A protein surface that mixes exposed hydrocarbon with charges of both signs poses an awkward chemical problem. A binder has to cover the nonpolar parts while replacing the water it strips from the polar ones. The site studied here, a largely helical face of the ribonuclease VapC from Gammaproteobacteria, was of this kind. All structures and binding outcomes below came from computational prediction, and none from experiment.

The target sequence: MLVDTDVLIWSFRGRESARAAIDEASPVALSIITYMELVQGVHNKVELQRLRASIRTQDWQIAGLTEEVGARATTYVEAYALSDGLGLADALIAATATLRGDALLTGNTRHYRCIPGLVLVSYVPD

The starting design, an 85-residue minibinder: SALRAAFLRRLKRRLPEEGDGVEDLWDELSGPIEELEREARAEYEEIMRERAEEGADPEDSMALGYMLDALFAKVLELIRARIAQ

Predicted complex (target, then binder):
Amino acid sequence: MLVDTDVLIWSFRGRESARAAIDEASPVALSIITYMELVQGVHNKVELQRLRASIRTQDWQIAGLTEEVGARATTYVEAYALSDGLGLADALIAATATLRGDALLTGNTRHYRCIPGLVLVSYVPD
Amino acid sequence: SALRAAFLRRLKRRLPEEGDGVEDLWDELSGPIEELEREARAEYEEIMRERAEEGADPEDSMALGYMLDALFAKVLELIRARIAQ
Repeated sequence: MLVDTDVLIWSFRGRESARAAIDEASPVALSIITYMELVQGVHNKVELQRLRASIRTQDWQIAGLTEEVGARATTYVEAYALSDGLGLADALIAATATLRGDALLTGNTRHYRCIPGLVLVSYVPD
Repeated sequence: SALRAAFLRRLKRRLPEEGDGVEDLWDELSGPIEELEREARAEYEEIMRERAEEGADPEDSMALGYMLDALFAKVLELIRARIAQ
């Protein structure tokens, strides 16, 4: 299952419900967009090393940006940016999920509802 | 304990061939696991103290999640080493 950025942030902040949801989503993947968003949130090189160690020891897969992901995300932005306010990061994450045939675990299901064929699994912080 | 319950759920997923036997391995290794937890908490507390001295908001810290993941990795390695004996 592809795990969205917000769920991973809740998990790293220690929210047990997010950690349990990610465990249930195994095998876990994240978009490289999500990885870069997490990196933007670290405060120093030690935190970056800990983020990388957490991903490695949890055996999470990072899904890269392929030509096909770029093309599909472009189609989503053309279709839904004006009508639904679809953002660039969300389009790339959605394209990654649909091209992989993965459901997306997210707390922002409203951001992705416009995407046809994307299966959403909702996380609500308790 | 809440740590034991959460970690056993993840350990059973990572070690499916052991099934419920992971609980017995945890209990056998409870002493070493407690030492690993004490070390991890001491490191976490130092990080949070240093960030508080820098004026950081503790609610924005990801240090707890990083500590839990590092601790889980060490516990998993300890259990794997015991299985290999």

In the starting model, the binder's first helix presented arginines to the target's Glu16 and Asp23. Its second helix and the following loop approached the target's Arg13, His43, Glu47 and Arg50, and its third helix lay across the target's Phe12, Arg19 and Ser54. Each step was compared with the incumbent, the best design up to that point.

The first substitution, E54A, removed a glutamate in the binder's second helix that had no stable contact with the target. Predicted binding was essentially unchanged, and the starting design stayed. The alanine made no stable contact either. A hydrogen bond from binder Arg13 to the backbone of target Asp23 disappeared, apparently at little cost.

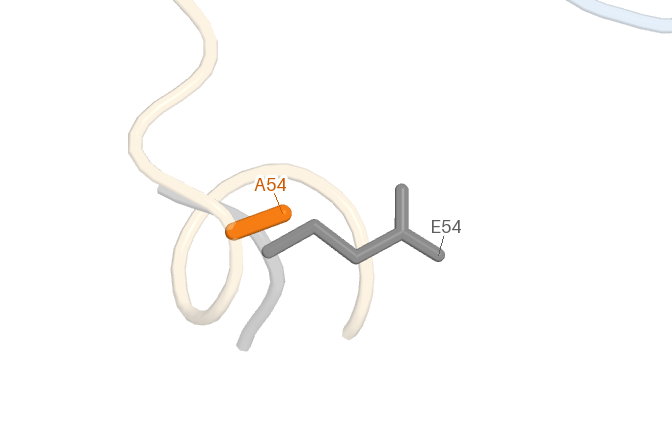
E54A, with no target residue near enough to draw; in the close-ups the old side chain is gray, the new one orange and target residues blue. Only one of the repeated predictions is pictured each time, with dashes for its possible hydrogen bonds; a bond that most other predictions lack is treated as absent in the text.

A63L enlarged an alanine in the third helix that only grazed the target's Phe12. The modelled interaction stayed about as strong, so the substitution was not kept. The leucine rested against target Arg50, but that contact alone seemed to add little.

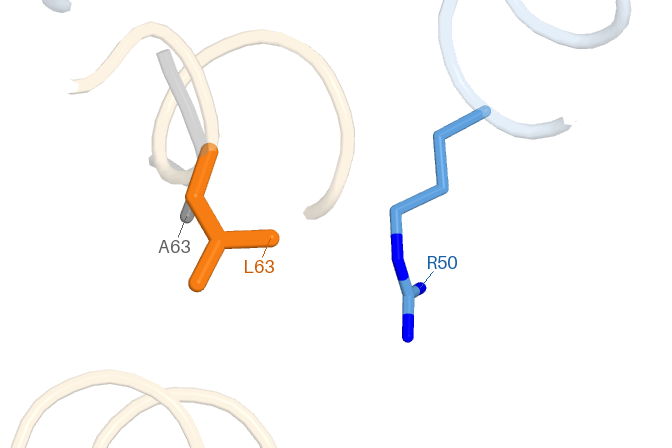
A63L beside target Arg50.

R51N shortened a second-helix arginine that hydrogen-bonded to the target's His43 and formed a salt bridge with its Glu47. The variant came out ahead in the prediction and became the incumbent. Asn51 hydrogen-bonded to Glu47, while binder Ala56 gained packing on target His43 and binder Met62 on target Gly41; binder Arg13 lost its backbone hydrogen bond. The smaller side chain probably let this end of the binder settle more closely.

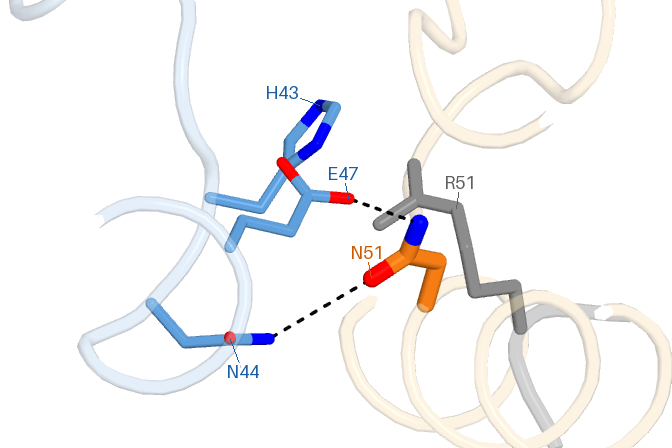
R51N with target His43, Asn44 and Glu47.

E54R reversed the charge of binder Glu54, which now brushed the target's His43 and Asn44. Predicted binding hardly moved, and the glutamate stayed. The arginine only skimmed Asn44. With acidic, basic and small residues all performing alike, this position appeared peripheral.

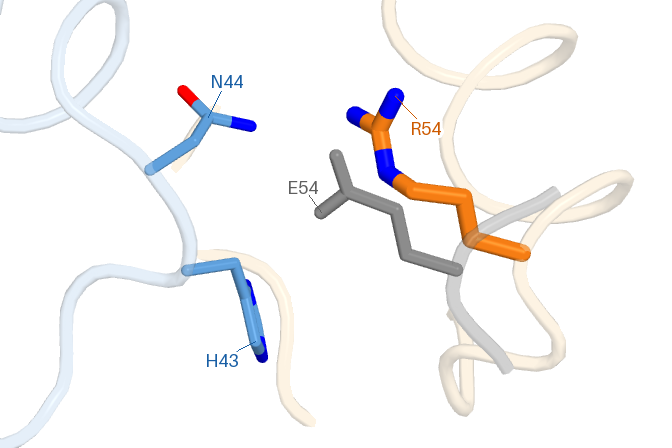
E54R near target His43 and Asn44.

In the first helix, R13F put an aromatic ring in place of an arginine lying against the target's Asp23 and Glu24. This was expected to reduce affinity and was dropped. The phenylalanine still packed on Asp23 but no longer on Glu24. A flexible cation plausibly suited two carboxylates better than a nonpolar ring did, even without a defined salt bridge.

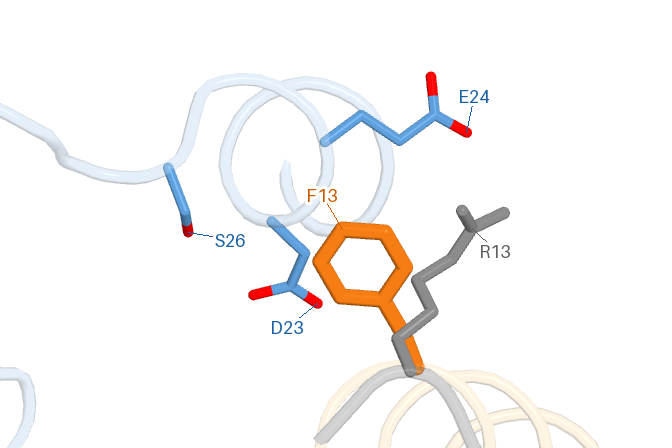
R13F with target Asp23, Glu24 and Ser26, the old binder overlaid on the new pose.

R10L changed a neighbouring arginine that packed and formed a salt bridge with target Asp23, while sitting near the like charge of target Arg19. The variant fell far behind in the prediction. Leucine kept the packing but could not pair with the carboxylate. The salt bridge was presumably worth much more than any relief from repulsion.

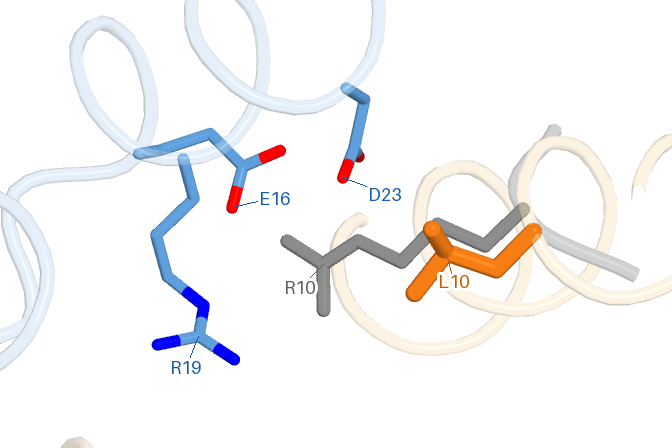
R10L among target Glu16, Arg19 and Asp23.

A56H enlarged the loop alanine that packed on target His43. Predicted binding improved, and this design took over as the incumbent. His56 lay against the same histidine, binder Met62 gained contact with target Val42, and binder Arg13 recovered its hydrogen bond to the Asp23 backbone. The ring may have offered a broader surface to rest on, helping to seat the loop.

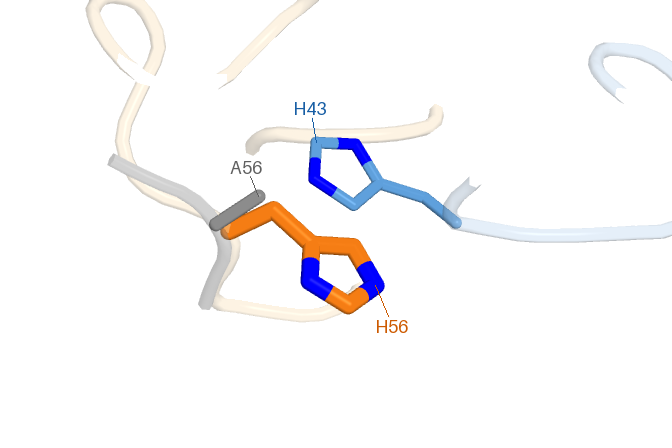
A56H against target His43.

The next step combined H56D/L68Y/D69W. Binder His56 had packed on target His43, and binder Leu68 on target Arg19. Binder Asp69 had formed a salt bridge with that arginine and hydrogen bonds to the target's Ser54 and Gln58. The variant was expected to be a much weaker binder and was discarded. Asp56 and Tyr68 kept the old packing partners, but Trp69 merely lay against Arg19 and Gln58. Binder Arg10 gained a salt bridge to target Glu16 and lost a hydrogen bond to Gln58, and binder Arg13 lost its backbone bond. Losing the polar network of Asp69 was a plausible cause, though no substitution was isolated.

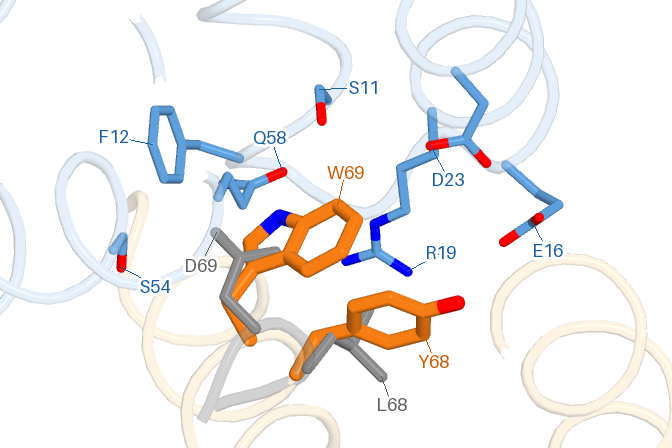
L68Y/D69W with surrounding target residues, including Arg19, Ser54 and Gln58.

D60E lengthened a loop aspartate that formed a salt bridge with the target's Arg13. The prediction placed the variant about level with the incumbent, which stayed. Glu60 made only glancing contact with that arginine, and binder Asn51 lost a hydrogen bond to target Asn44. Neither interaction seemed decisive.

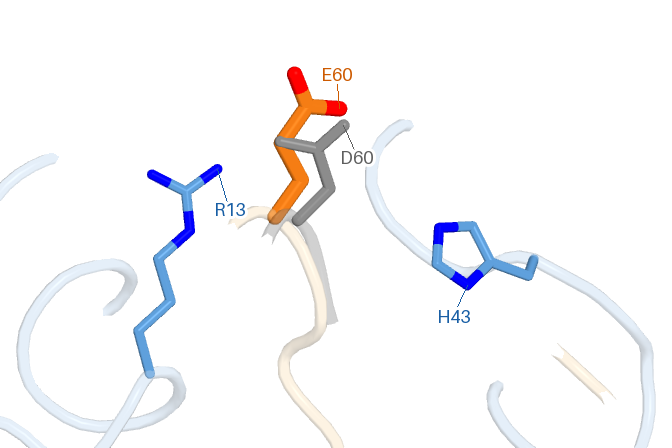
D60E near target Arg13 and His43.

Y66R replaced a third-helix tyrosine that packed among the target's Phe12, Glu47, Arg50 and Leu51. The modelled interaction became far weaker. The variant could not be placed reliably on the target, so its contacts were unknown. Most likely, a charged chain was a poor replacement for a ring beside Phe12 and Leu51, and it may also have repelled Arg50.

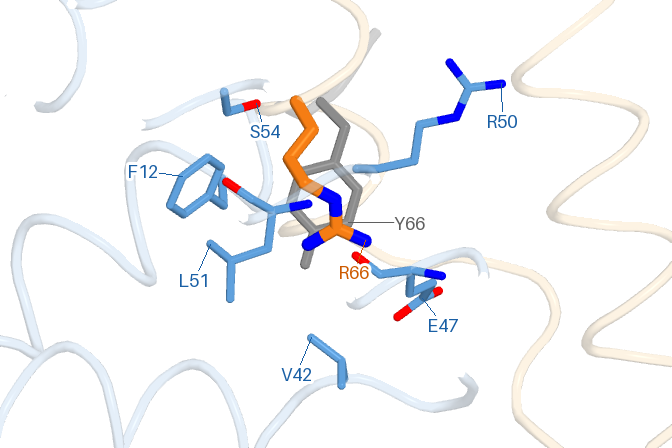
Y66R overlaid on the earlier design's pose, with target Phe12, Val42, Glu47, Arg50, Leu51 and Ser54.

H56D/M62F/D69P altered the binder's histidine on target His43, its aspartate bonded to target Arg19, Ser54 and Gln58, and its methionine nestled among target Phe12, Leu38, Gly41 and Val42. Predicted binding was sharply reduced, and no trustworthy arrangement of the complex emerged. Proline could have disrupted the third helix, and a rigid phenylalanine might not have fitted where methionine did, but these effects could not be separated.

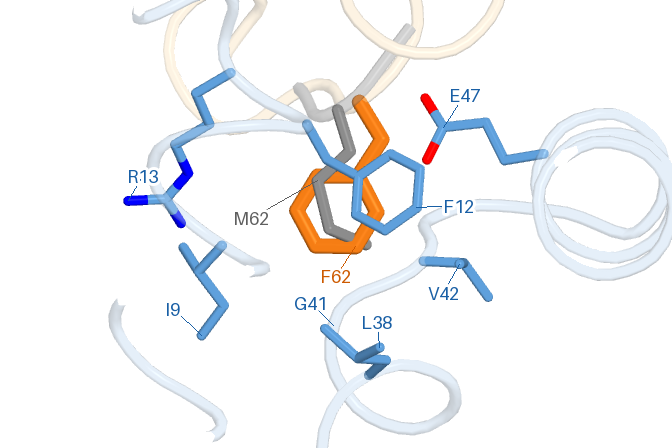
M62F with nearby target residues, including Phe12, Leu38, Gly41 and Val42.

E43D/Y66E/D69T changed binder Glu43, then in marginal contact with target Arg50, together with the ring beside target Phe12 and Leu51 and the aspartate paired with target Arg19. This variant came out far behind in the prediction, with its placement uncertain. A carboxylate at position 66 would have put charge against a nonpolar patch, echoing Y66R, although the other substitutions may have contributed.

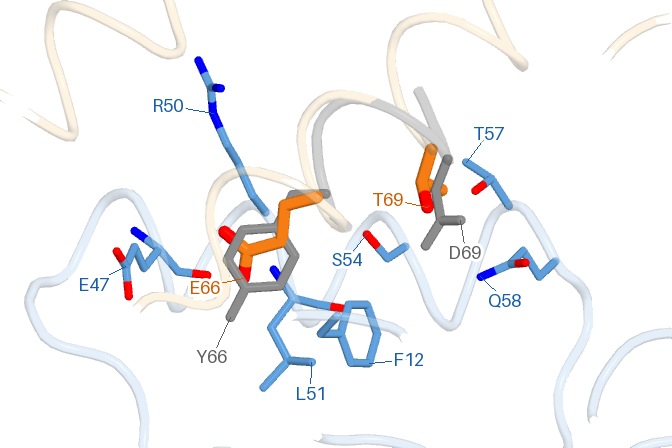
Y66E/D69T with target residues including Phe12, Arg50, Leu51, Ser54 and Gln58.

R9Q/N51R/D69E touched all three helices. Binder Arg9 had formed a salt bridge with target Glu16, binder Asn51 had hydrogen-bonded to target Asn44 and Glu47, and binder Asp69 had engaged target Arg19, Ser54 and Gln58. The combination was expected to reduce affinity greatly, and it yielded no dependable pose. Glu69 preserved the charge but added length, which might have spoiled the geometry; with two other polar sites disturbed, that remained conjecture.

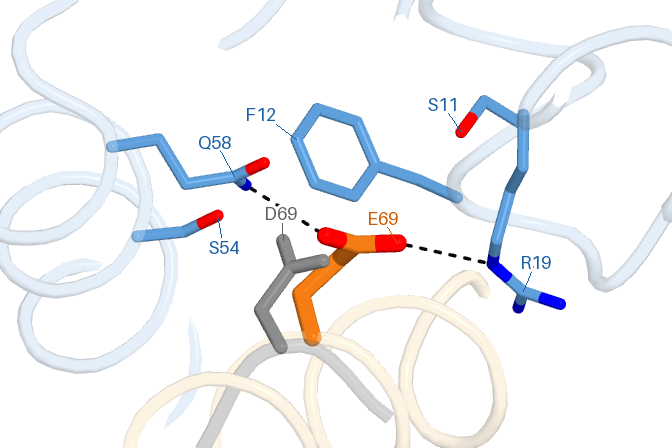
D69E with target Ser11, Phe12, Arg19, Ser54 and Gln58.

R9E alone reversed the charge of the arginine paired with target Glu16. The modelled interaction got weaker, and the incumbent stayed. Glu9 found no lasting partner, and binder Arg13 lost its backbone hydrogen bond. An attraction had probably given way to repulsion between carboxylates.

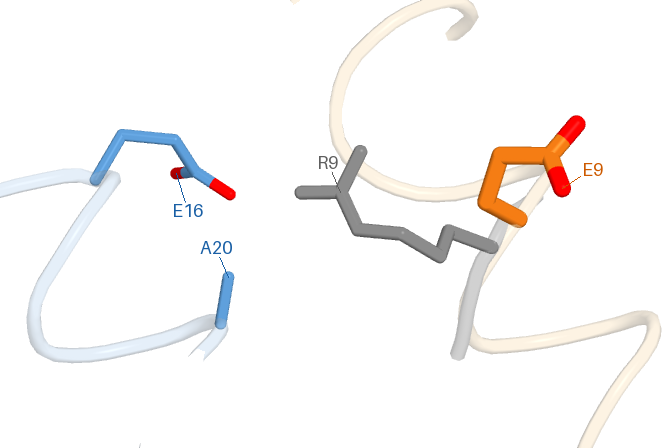
R9E near target Glu16 and Ala20.

A2R/A63L/Y66F involved a first-helix alanine with no stable target contact, an alanine just reaching the target's Phe12 and Glu47, and the tyrosine packed among its Phe12, Glu47, Arg50 and Leu51. The variant was expected to be a stronger binder, and all three substitutions were carried forward. Arg2 formed no lasting contact, and Leu63 lightly touched Phe12, Glu47 and Arg50. Phe66 retained the tyrosine's partners and added target Val42. Removing the hydroxyl may have suited this partly nonpolar pocket. Although A63L alone had been neutral in the starting design, the gain could not be assigned to any one substitution.

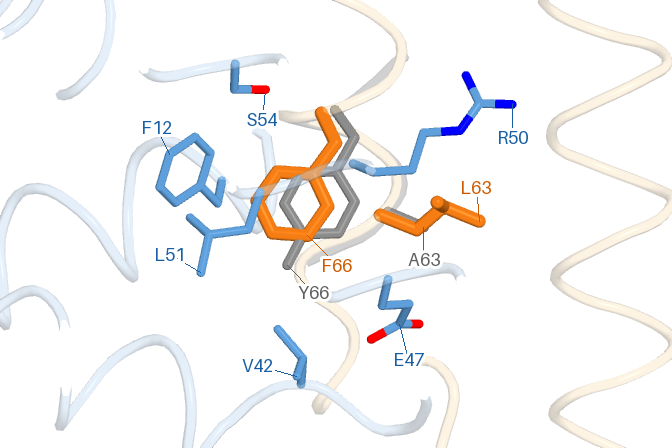
A63L/Y66F with target Phe12, Val42, Glu47, Arg50, Leu51 and Ser54.

N51R restored arginine where the binder's asparagine hydrogen-bonded to target Asn44 and Glu47. Predicted binding was reduced, so asparagine stayed. Arg51 formed a salt bridge with Glu47, but binder His56 lost its packing on target His43, and binder Phe66 its packing on Glu47. As R51N had suggested, the longer side chain seemed to cost more in neighbouring fit than its charge repaid.

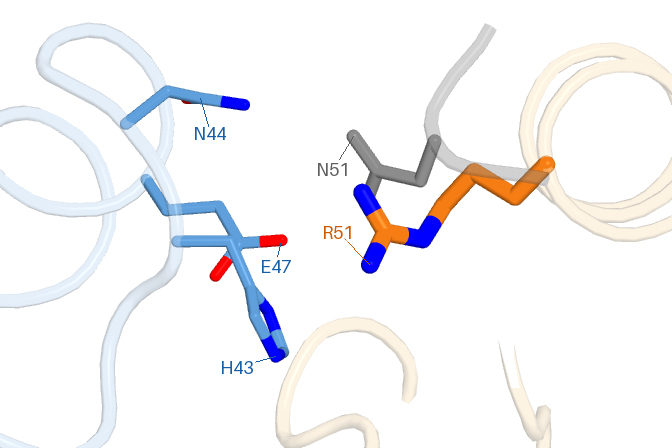
N51R with target His43, Asn44 and Glu47.

The best design overall carried A2R/R51N/A56H/A63L/Y66F. It came out far ahead of the starting design in the prediction, and its interface was modelled with confidence.

Its sequence: SRLRAAFLRRLKRRLPEEGDGVEDLWDELSGPIEELEREARAEYEEIMRENAEEGHDPEDSMLLGFMLDALFAKVLELIRARIAQ

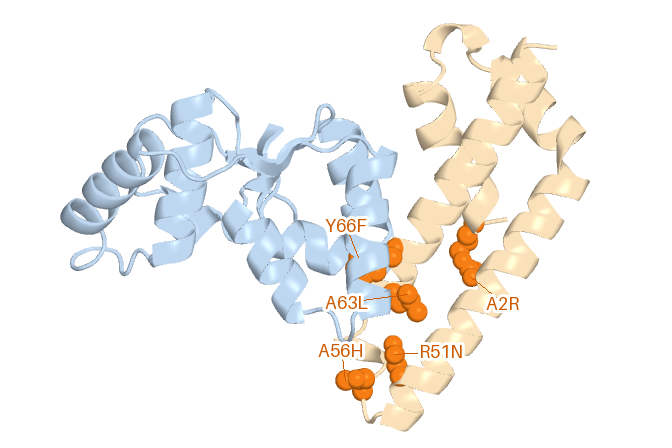
The final complex, with the target in pale blue, the binder in pale orange and the side chains that differ from the start as orange spheres.

The predictions favored a nonpolar core with well-matched polar partners around it. At the core, an aromatic residue at binder position 66, phenylalanine in the best design, covered the target's Phe12, Val42 and Leu51. Binder Met62 packed alongside, and binder Gly65 made a backbone hydrogen bond with Phe12. On one flank, the target's Glu16, Asp23 and Glu24 called for arginines at binder positions 9, 10 and 13, with Arg10 the costliest to replace among the single substitutions tried there. On the other, a compact asparagine at 51 and a histidine at 56 suited the target's His43, Asn44 and Glu47. Binder Asp69, paired with target Arg19, Ser54 and Gln58, looked worth preserving, though it was never changed alone. Binder positions 54 and 60 tolerated the changes tried. The models argued against charge at 66, nonpolar or acidic residues facing the target's acidic patch, and a long arginine at 51, even one that made a salt bridge.